# Swaps in a minibinder against a Serratia marcescens protein

The target is the Lcl C-terminal domain-containing protein from Serratia marcescens.

Target sequence: MRVLISFFFLIFSISVRADCGLERENGVVIDNINMLQWQACPYGMKWIDGQGCQGNSEPLTLIEAMDIAKKMGQGWRVPDIEELALLANTNCRGDSINKELLPLPSDSGDDTALFWSATKIQSMPYLYFTFDLLNKRIDGHTEKMAYSVRFVRYFNSTEILF

Starting binder: MKIIKIDKLEITLEELEENIKYASKKAKKEFEKDKDKKSKEFYFFKDNGEFIAYFILDDDGDPEFYAEVELYEE

Computed backbone of the complex, before any changes:
């Protein structure tokens, strides 16, 4: 009789939406292709079940972002520029970010959505890359500027099998 | 080697870094020629017309800002 309960869990897991290897669970977006997990909401917004990301993004300096990631623990970190570029493109949805799974900040909507990366520019070591997830552009800024942050972490597949 | 897709541009991070390095050297060189130091925005293109960078330079000619800008000619 206990085996039948386990069988129902396997069937229910098939209903999890797989969109180019992206799945969302409780405010975390799982990238099964690149083995990454993303906060669904930019920092400052709050995931609310049935409502999505609520509130406003809170721009951070890069140092503030790194300090916050350290306090979050559990492997959360500021993404590198290559990881942000992956996020900006999905194979199944063409060349745009999936805004349904990964909402952008609610700004004026016509400007930019700049996100910090932890990647220094090698030829200009006082600058770090930012990625504009709205316009798909790369900029460089000093660490004292305040921009949005979407935290990322690694995972291994055994942590999600239960 | 990873490929970064930036709008219509597909390059590696290594290629992007080389473009930035080239453009930053040219920006500083042009800044040093400007005796009045009035121009601090510089746009750089490859010989084939592909965009590579623009910079906002401080008073010493050091970059404070880099952006990749796609320019449409047609």
């Amino acid at each position: 009789m206990r085996v039948l309960i386990s069988f129902f869990f396997l069937i229910f897991s098939i209903s999890v939406r797989a969109d180019c290897g992206l799945e969302r669970e409780n405010g975390v977006v799982i990238d099964n292709i690149n083995m990454l997990q993303w906060q669904a909401c930019p920092y400052g917004m709050k995931w609310i079940d049935g409502q999505g990301c609520q509130g406003n993004s809170e721009p951070l300096t890069l140092i503030e972002a790194m300090d916050i990631a350290k306090k979050m623990g559990q492997g959360w970190r500021v993404p590198d520029i290559e990881e942000l570029a992956l996020l900006a493109n999905t194979n199944c949805r063409g060349d745009s970010i999936n805004k349904e799974l990964l909402p952008l900040p609610s700004d004026s909507g016509d400007d930019t959505a700049l996100f910090w990366s932890a990647t220094k520019i090698q030829s200009m070591p006082y600058l770090y890359f930012t990625f504009d997830l709205l316009n798909k552009r790369i900029d460089g800024h000093t660490e004292k500027m305040a921009y949005s942050v979407r935290f990322v972490r690694y995972f291994n597949s055994t942590e999600i099998l239960f | 080697m990873k490929i970064i897709k930036i709008d219509k541009l597909e390059i590696t991070l290594e290629e992007l870094e080389e473009n930035i390095k080239y453009a930053s050297k040219k920006a500083k060189k042009e800044f040093e020629k400007d005796k009045d130091k009035k121009s601090k925005e510089f746009y750089f293109f490859k010989d084939n017309g592909e965009f590579i960078a623009y910079f906002i330079l401080d008073d010493d000619g050091d970059p404070e800002f880099y952006a990749e800008v796609e320019l449409y000619e047609e």

All structures here, and every verdict on whether a swap helps or hurts binding, are computed rather than measured.

## L13Y

In the starting design, our first baseline, L13 sits in the binder's first helix against target I81, E82 and F129. With tyrosine there, the mutant is less likely to bind, by the model. It has no reliable pose, so I can only guess that the larger, more polar ring suits this version of the interface poorly.

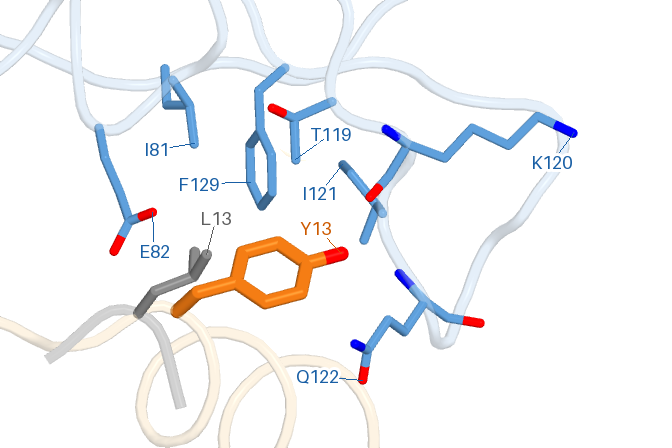
L13Y, with the old side chain gray, the new one orange, and target residues including I81, E82 and F129 blue. Only one of the repeated predictions is pictured each time, with dashes for its possible hydrogen bonds; the text counts only contacts that most of the models share.

## I4K and D7M

Binder I4, on strand 1, lies against target E82, A85 and I138, while loop residue D7 just grazes target K136. The model rates the double swap less likely to bind and cannot place it with confidence. A charge beside hydrophobic I138 may be costly, but either swap could be responsible.

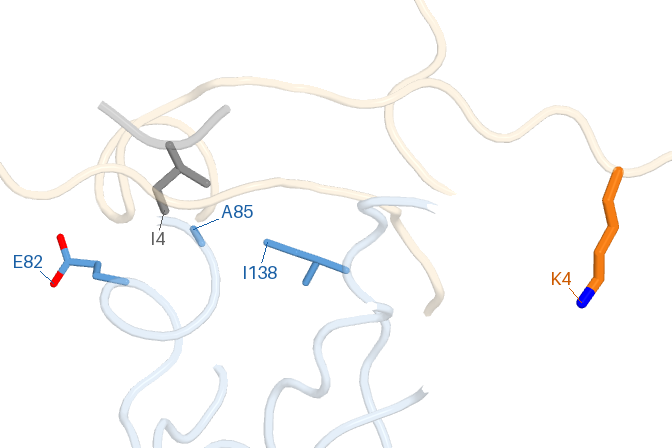
I4K beside target E82, A85 and I138.

## P63I

The binder's P63, on strand 5, rests on target M124. Isoleucine leaves it less likely to bind, by the model. No dependable pose emerges, but since isoleucine is also nonpolar, proline's shape or backbone restraint may be what matters.

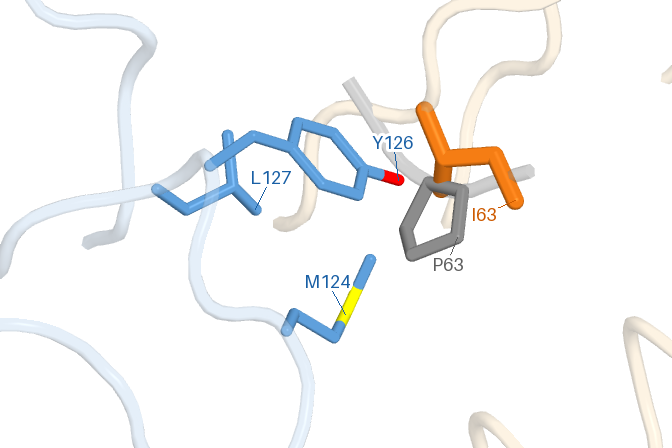
P63I near target M124, Y126 and L127.

## E17D

In the binder's first helix, E17 hydrogen bonds to the backbone of target Q122 and touches Q122 and F129. One methylene shorter, the mutant is more likely to bind, by the model, and becomes the baseline.

D17 hydrogen bonds to the backbones of target Q122 and S123 and to the S123 side chain, which suggests that the shorter acid fits this loop better. Elsewhere, binder K2 gains a salt bridge to target D80, I6 meets target F131, and the P63 backbone hydrogen bonds to target Y126. Binder K5 lets go of target N89, and L13 of target I81.

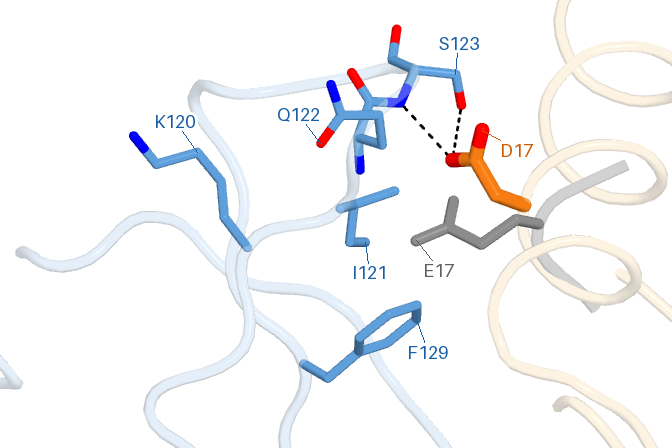
E17D with target K120 through S123 and F129.

## K2F and E70K

Binder K2, in a loop, forms salt bridges with target D80 and E82, whereas E70 on strand 5 has no lasting contact. By the model, this mutant is far less likely to bind. Its placement is uncertain. Phenylalanine cannot pair with those acids, a plausible cause, though the charge reversal at 70 may contribute.

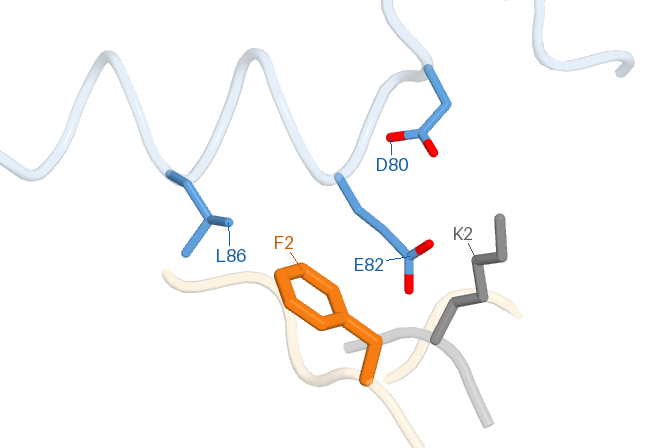
K2F beside target D80, E82 and L86.

## P63I on the D17 baseline

Binder P63 now has a backbone hydrogen bond to target Y126 as well as its M124 contact. Here isoleucine makes the design far less likely to bind in the prediction, again without a trustworthy pose. Perhaps proline holds the backbone in a shape that suits this target loop.

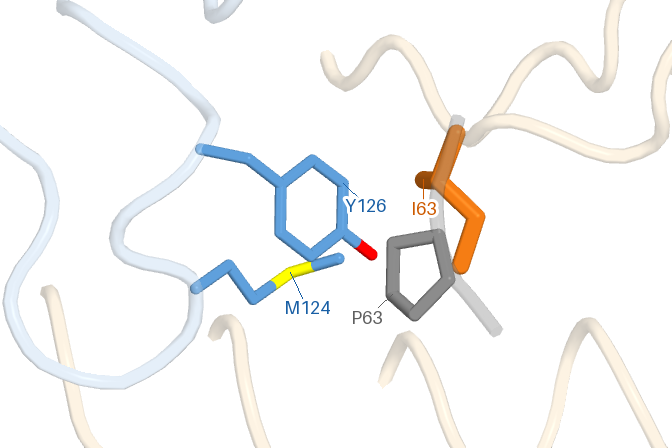
P63I with target M124 and Y126.

## I6L

On binder strand 1, I6 touches target F131 and K136. The leucine mutant comes out of the model less likely to bind. L6 keeps F131 and trades K136 for I138, which does not explain the drop. Isoleucine's stronger preference for strands might.

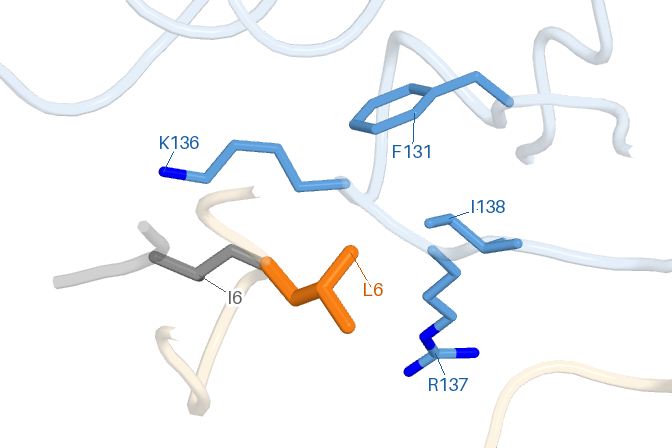
I6L among target F131, K136, R137 and I138.

## E64L

E64, on binder strand 5, only brushes target L127 and T142. Swapping in leucine makes the binder far less likely to bind, by the model. No convincing complex is predicted, and such faint original contacts do not account for so large a loss.

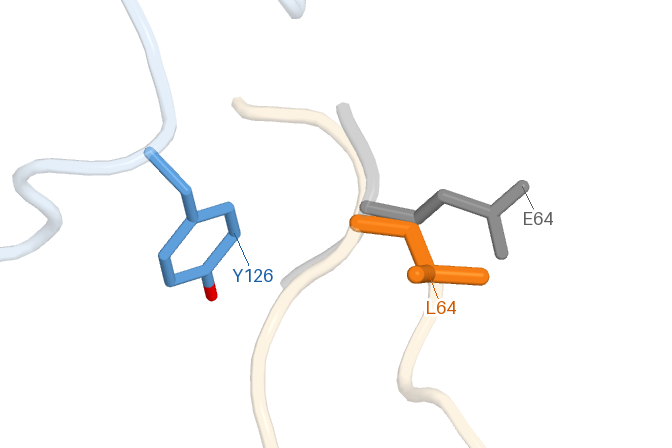
E64L near target Y126.

## I4Y and D7N

In this baseline, binder I4 sits against target I81, E82 and I138. Binder D7 hydrogen bonds to the backbone and side chain of target T90 and forms a salt bridge with K136. The model finds the mutant far less likely to bind, and its pose is unresolved. Tyrosine may crowd the patch and asparagine gives up the charge pair, but I cannot separate the two effects.

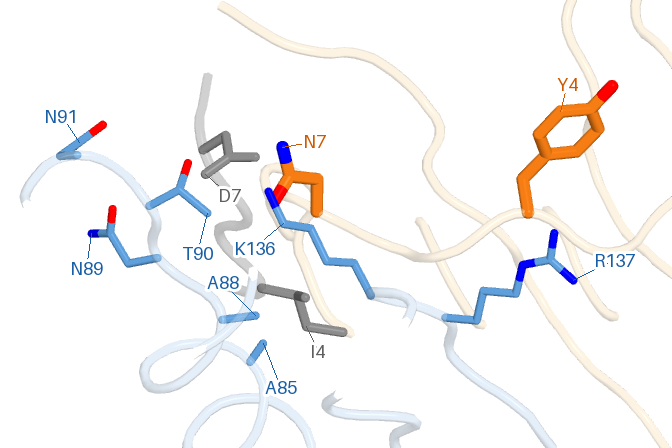
D7N and I4Y, with target residues including A85, T90 and K136.

## D17E and Y66R

Binder D17 grips target Q122 and S123. Y66, on strand 5, lies over target D139 and G140 and pairs with the G140 backbone. With both swapped, the design is far less likely to bind, by the model, and has no credible pose. Returning to glutamate undoes an earlier gain and probably contributes, while arginine's share is unknown.

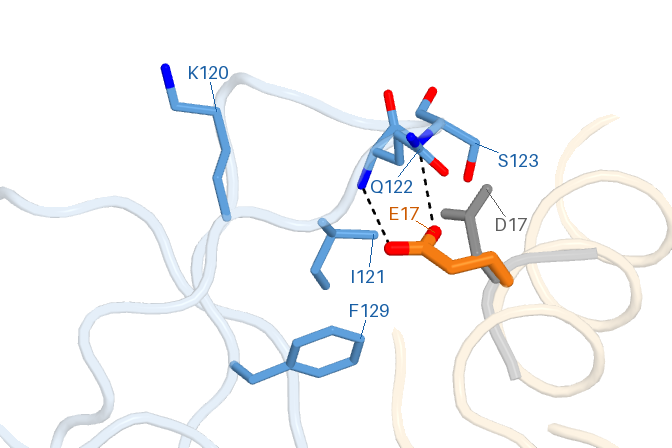
D17E beside target Q122, S123 and F129.

## D7Y

This swap alone replaces the binder aspartate that engages target T90 and K136. The prediction is a mutant far less likely to bind. There are no reliable new contacts to inspect, but a bulky neutral ring would forfeit the salt bridge and probably disturb the hydrogen bonds.

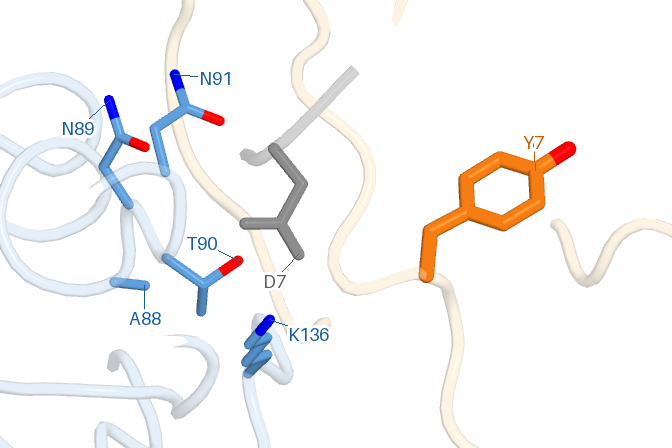
D7Y near target A88 through N91 and K136.

## K2Y and D7Y

Tyrosines replace binder K2, the partner of target D80 and E82, and binder D7, the partner of target T90 and K136. This mutant is also far less likely to bind, by the model, with no settled pose. D7Y alone already causes a large loss, so we learn little about K2Y.

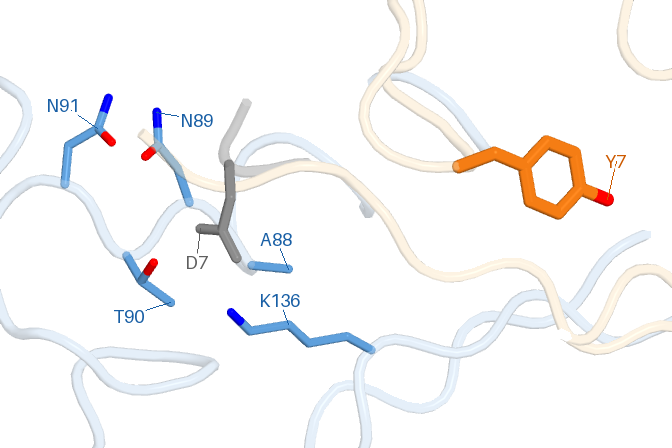
D7Y with target residues including T90 and K136.

## A53I and Y66R

A53, on binder strand 4, makes no consistent target contact, while Y66 touches target D139 and pairs with the G140 backbone. The model judges this mutant more likely to bind, and both swaps join the baseline.

R66 forms a salt bridge with target D139 and leans on R137 despite their like charges. I53 still has no steady partner on the target. Binder F65 leaves target H141 for I121, F129 and D139, and binder P63 loses target M124 and Y126. The new charge pair may help, as may a strand-favoring isoleucine within the binder, but neither swap is tested alone.

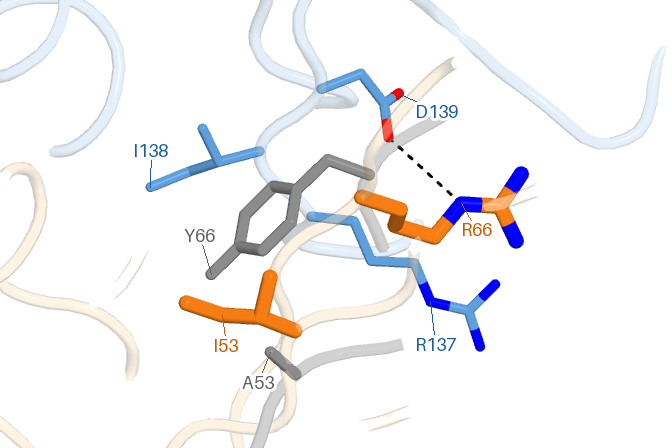
Y66R and A53I, with target R137, I138 and D139.

## L13Y on the D17, I53, R66 baseline

Binder L13 now contacts target T119 and F129. With tyrosine, the design is about as likely to bind, by the model, so leucine stays. Y13 keeps both partners, adds target Q122, and hydrogen bonds to the K120 and Q122 backbones. These additions bring no predicted gain, but the contrast with the first mutant suggests that tolerance for the ring depends on the surrounding interface.

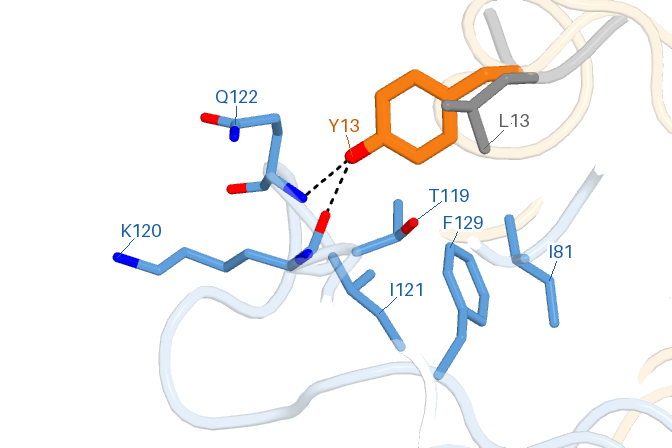
L13Y among target T119, K120, Q122 and F129.

## L13W

Tryptophan takes the place of the same leucine against target T119 and F129. The result is less likely to bind, according to the model. W13 keeps T119 but touches target D80, I81 and E82 instead of F129, and binder I20 loses target I121. The bigger ring may nudge the helix off its hydrophobic seat.

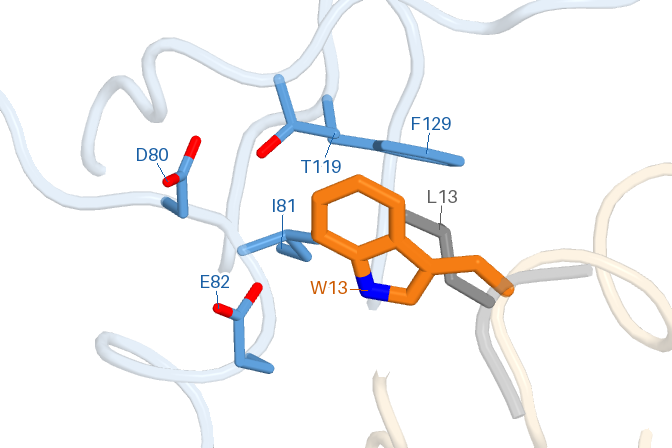
L13W with target D80, I81, E82, T119 and F129.

## F55Y

F55, on binder strand 4, meets target M124. Adding a hydroxyl leaves the mutant roughly as likely to bind in the model, and it is not kept. Y55 still meets M124, so either ring seems adequate. The backbones of binder K5 and D7 gain hydrogen bonds to target N89, and P63 regains M124, with no net predicted benefit.

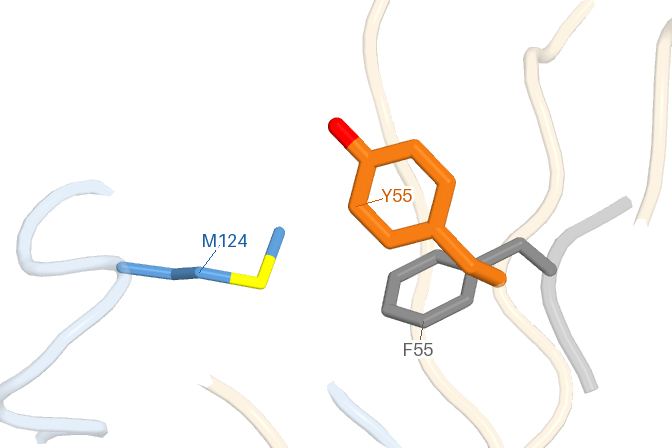
F55Y beside target M124.

## K8G and D17Y

Binder loop residue K8 has no persistent contact, while D17 hydrogen bonds to target Q122 and S123. By the model, the mutant is about equally likely to bind, and the baseline stands.

Y17 hydrogen bonds to the backbone of target K120 and lies against I121, Q122 and F129. Binder K5 gains a backbone hydrogen bond to target N89, while L13 loses target T119 and F129. Gains and losses may cancel, though glycine's own effect is unknown.

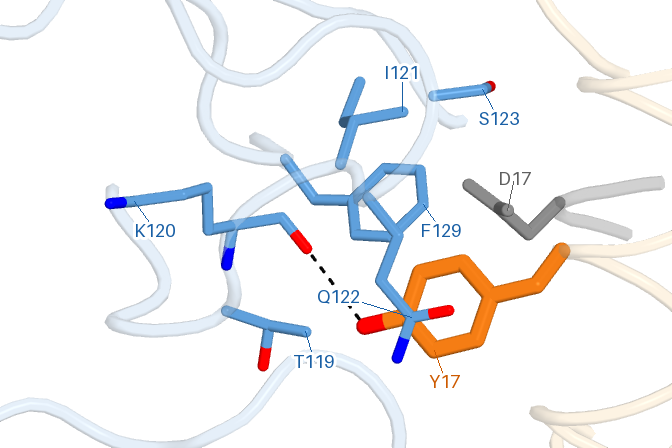
D17Y with target T119 through S123 and F129.

## F65I

On binder strand 5, F65 contacts target I121, F129, D139 and G140, and pairs with the G140 backbone. The isoleucine mutant is more likely to bind, by the model, and is carried forward.

I65 keeps the backbone pairing, but its side chain meets target M124 instead, and binder P63 settles against target M124 and Y126. A smaller, beta-branched residue plausibly favors the strand and lets it sit closer to that loop.

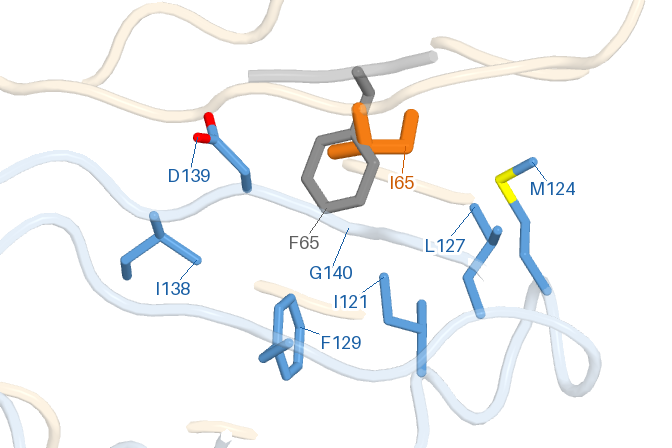
F65I among target residues including I121, M124, F129 and G140.

## The resulting design

The best design carries E17D, A53I, F65I and Y66R. By the model, it is far more likely to bind than the start, and its interface is predicted with confidence.

Final binder: MKIIKIDKLEITLEELDENIKYASKKAKKEFEKDKDKKSKEFYFFKDNGEFIIYFILDDDGDPEIRAEVELYEE

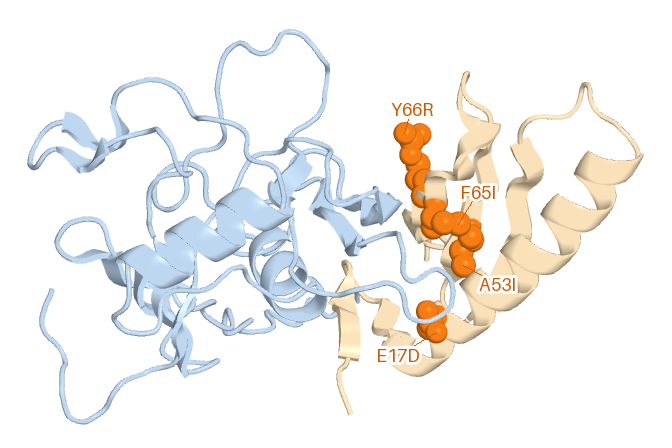
The whole final complex, with the target pale blue, the binder pale orange, and side chains that differ from the start as orange spheres.

## What this target wants

The predictions favor a binder strand that pairs with the target's backbone, here I65 with target G140 and A67 with target I138. Nonpolar side chains cover the surface alongside. Binder L13, L16 and I20 gather on target F129, while I20, F55, P63 and I65 surround target M124. Binder I4 covers target I81, and I6 covers target F131 and I138. Proline is preferred over isoleucine at 63, isoleucine over phenylalanine at 65, and isoleucine over leucine at 6. Position 55 accepts phenylalanine or tyrosine.

Around that core, the predictions favor complementary charges: binder K2 with target D80 and E82, D7 with target K136, and R66 with target D139, although R66 helps only in a mutant that also carries I53. Against the target's Q122 and S123, aspartate at 17 does better than glutamate, and tyrosine holds level alongside K8G.

They argue against tryptophan at binder position 13, tyrosine at 7 and leucine at 64. Replacing K2 or I4 also looks risky, but that evidence comes only from double swaps.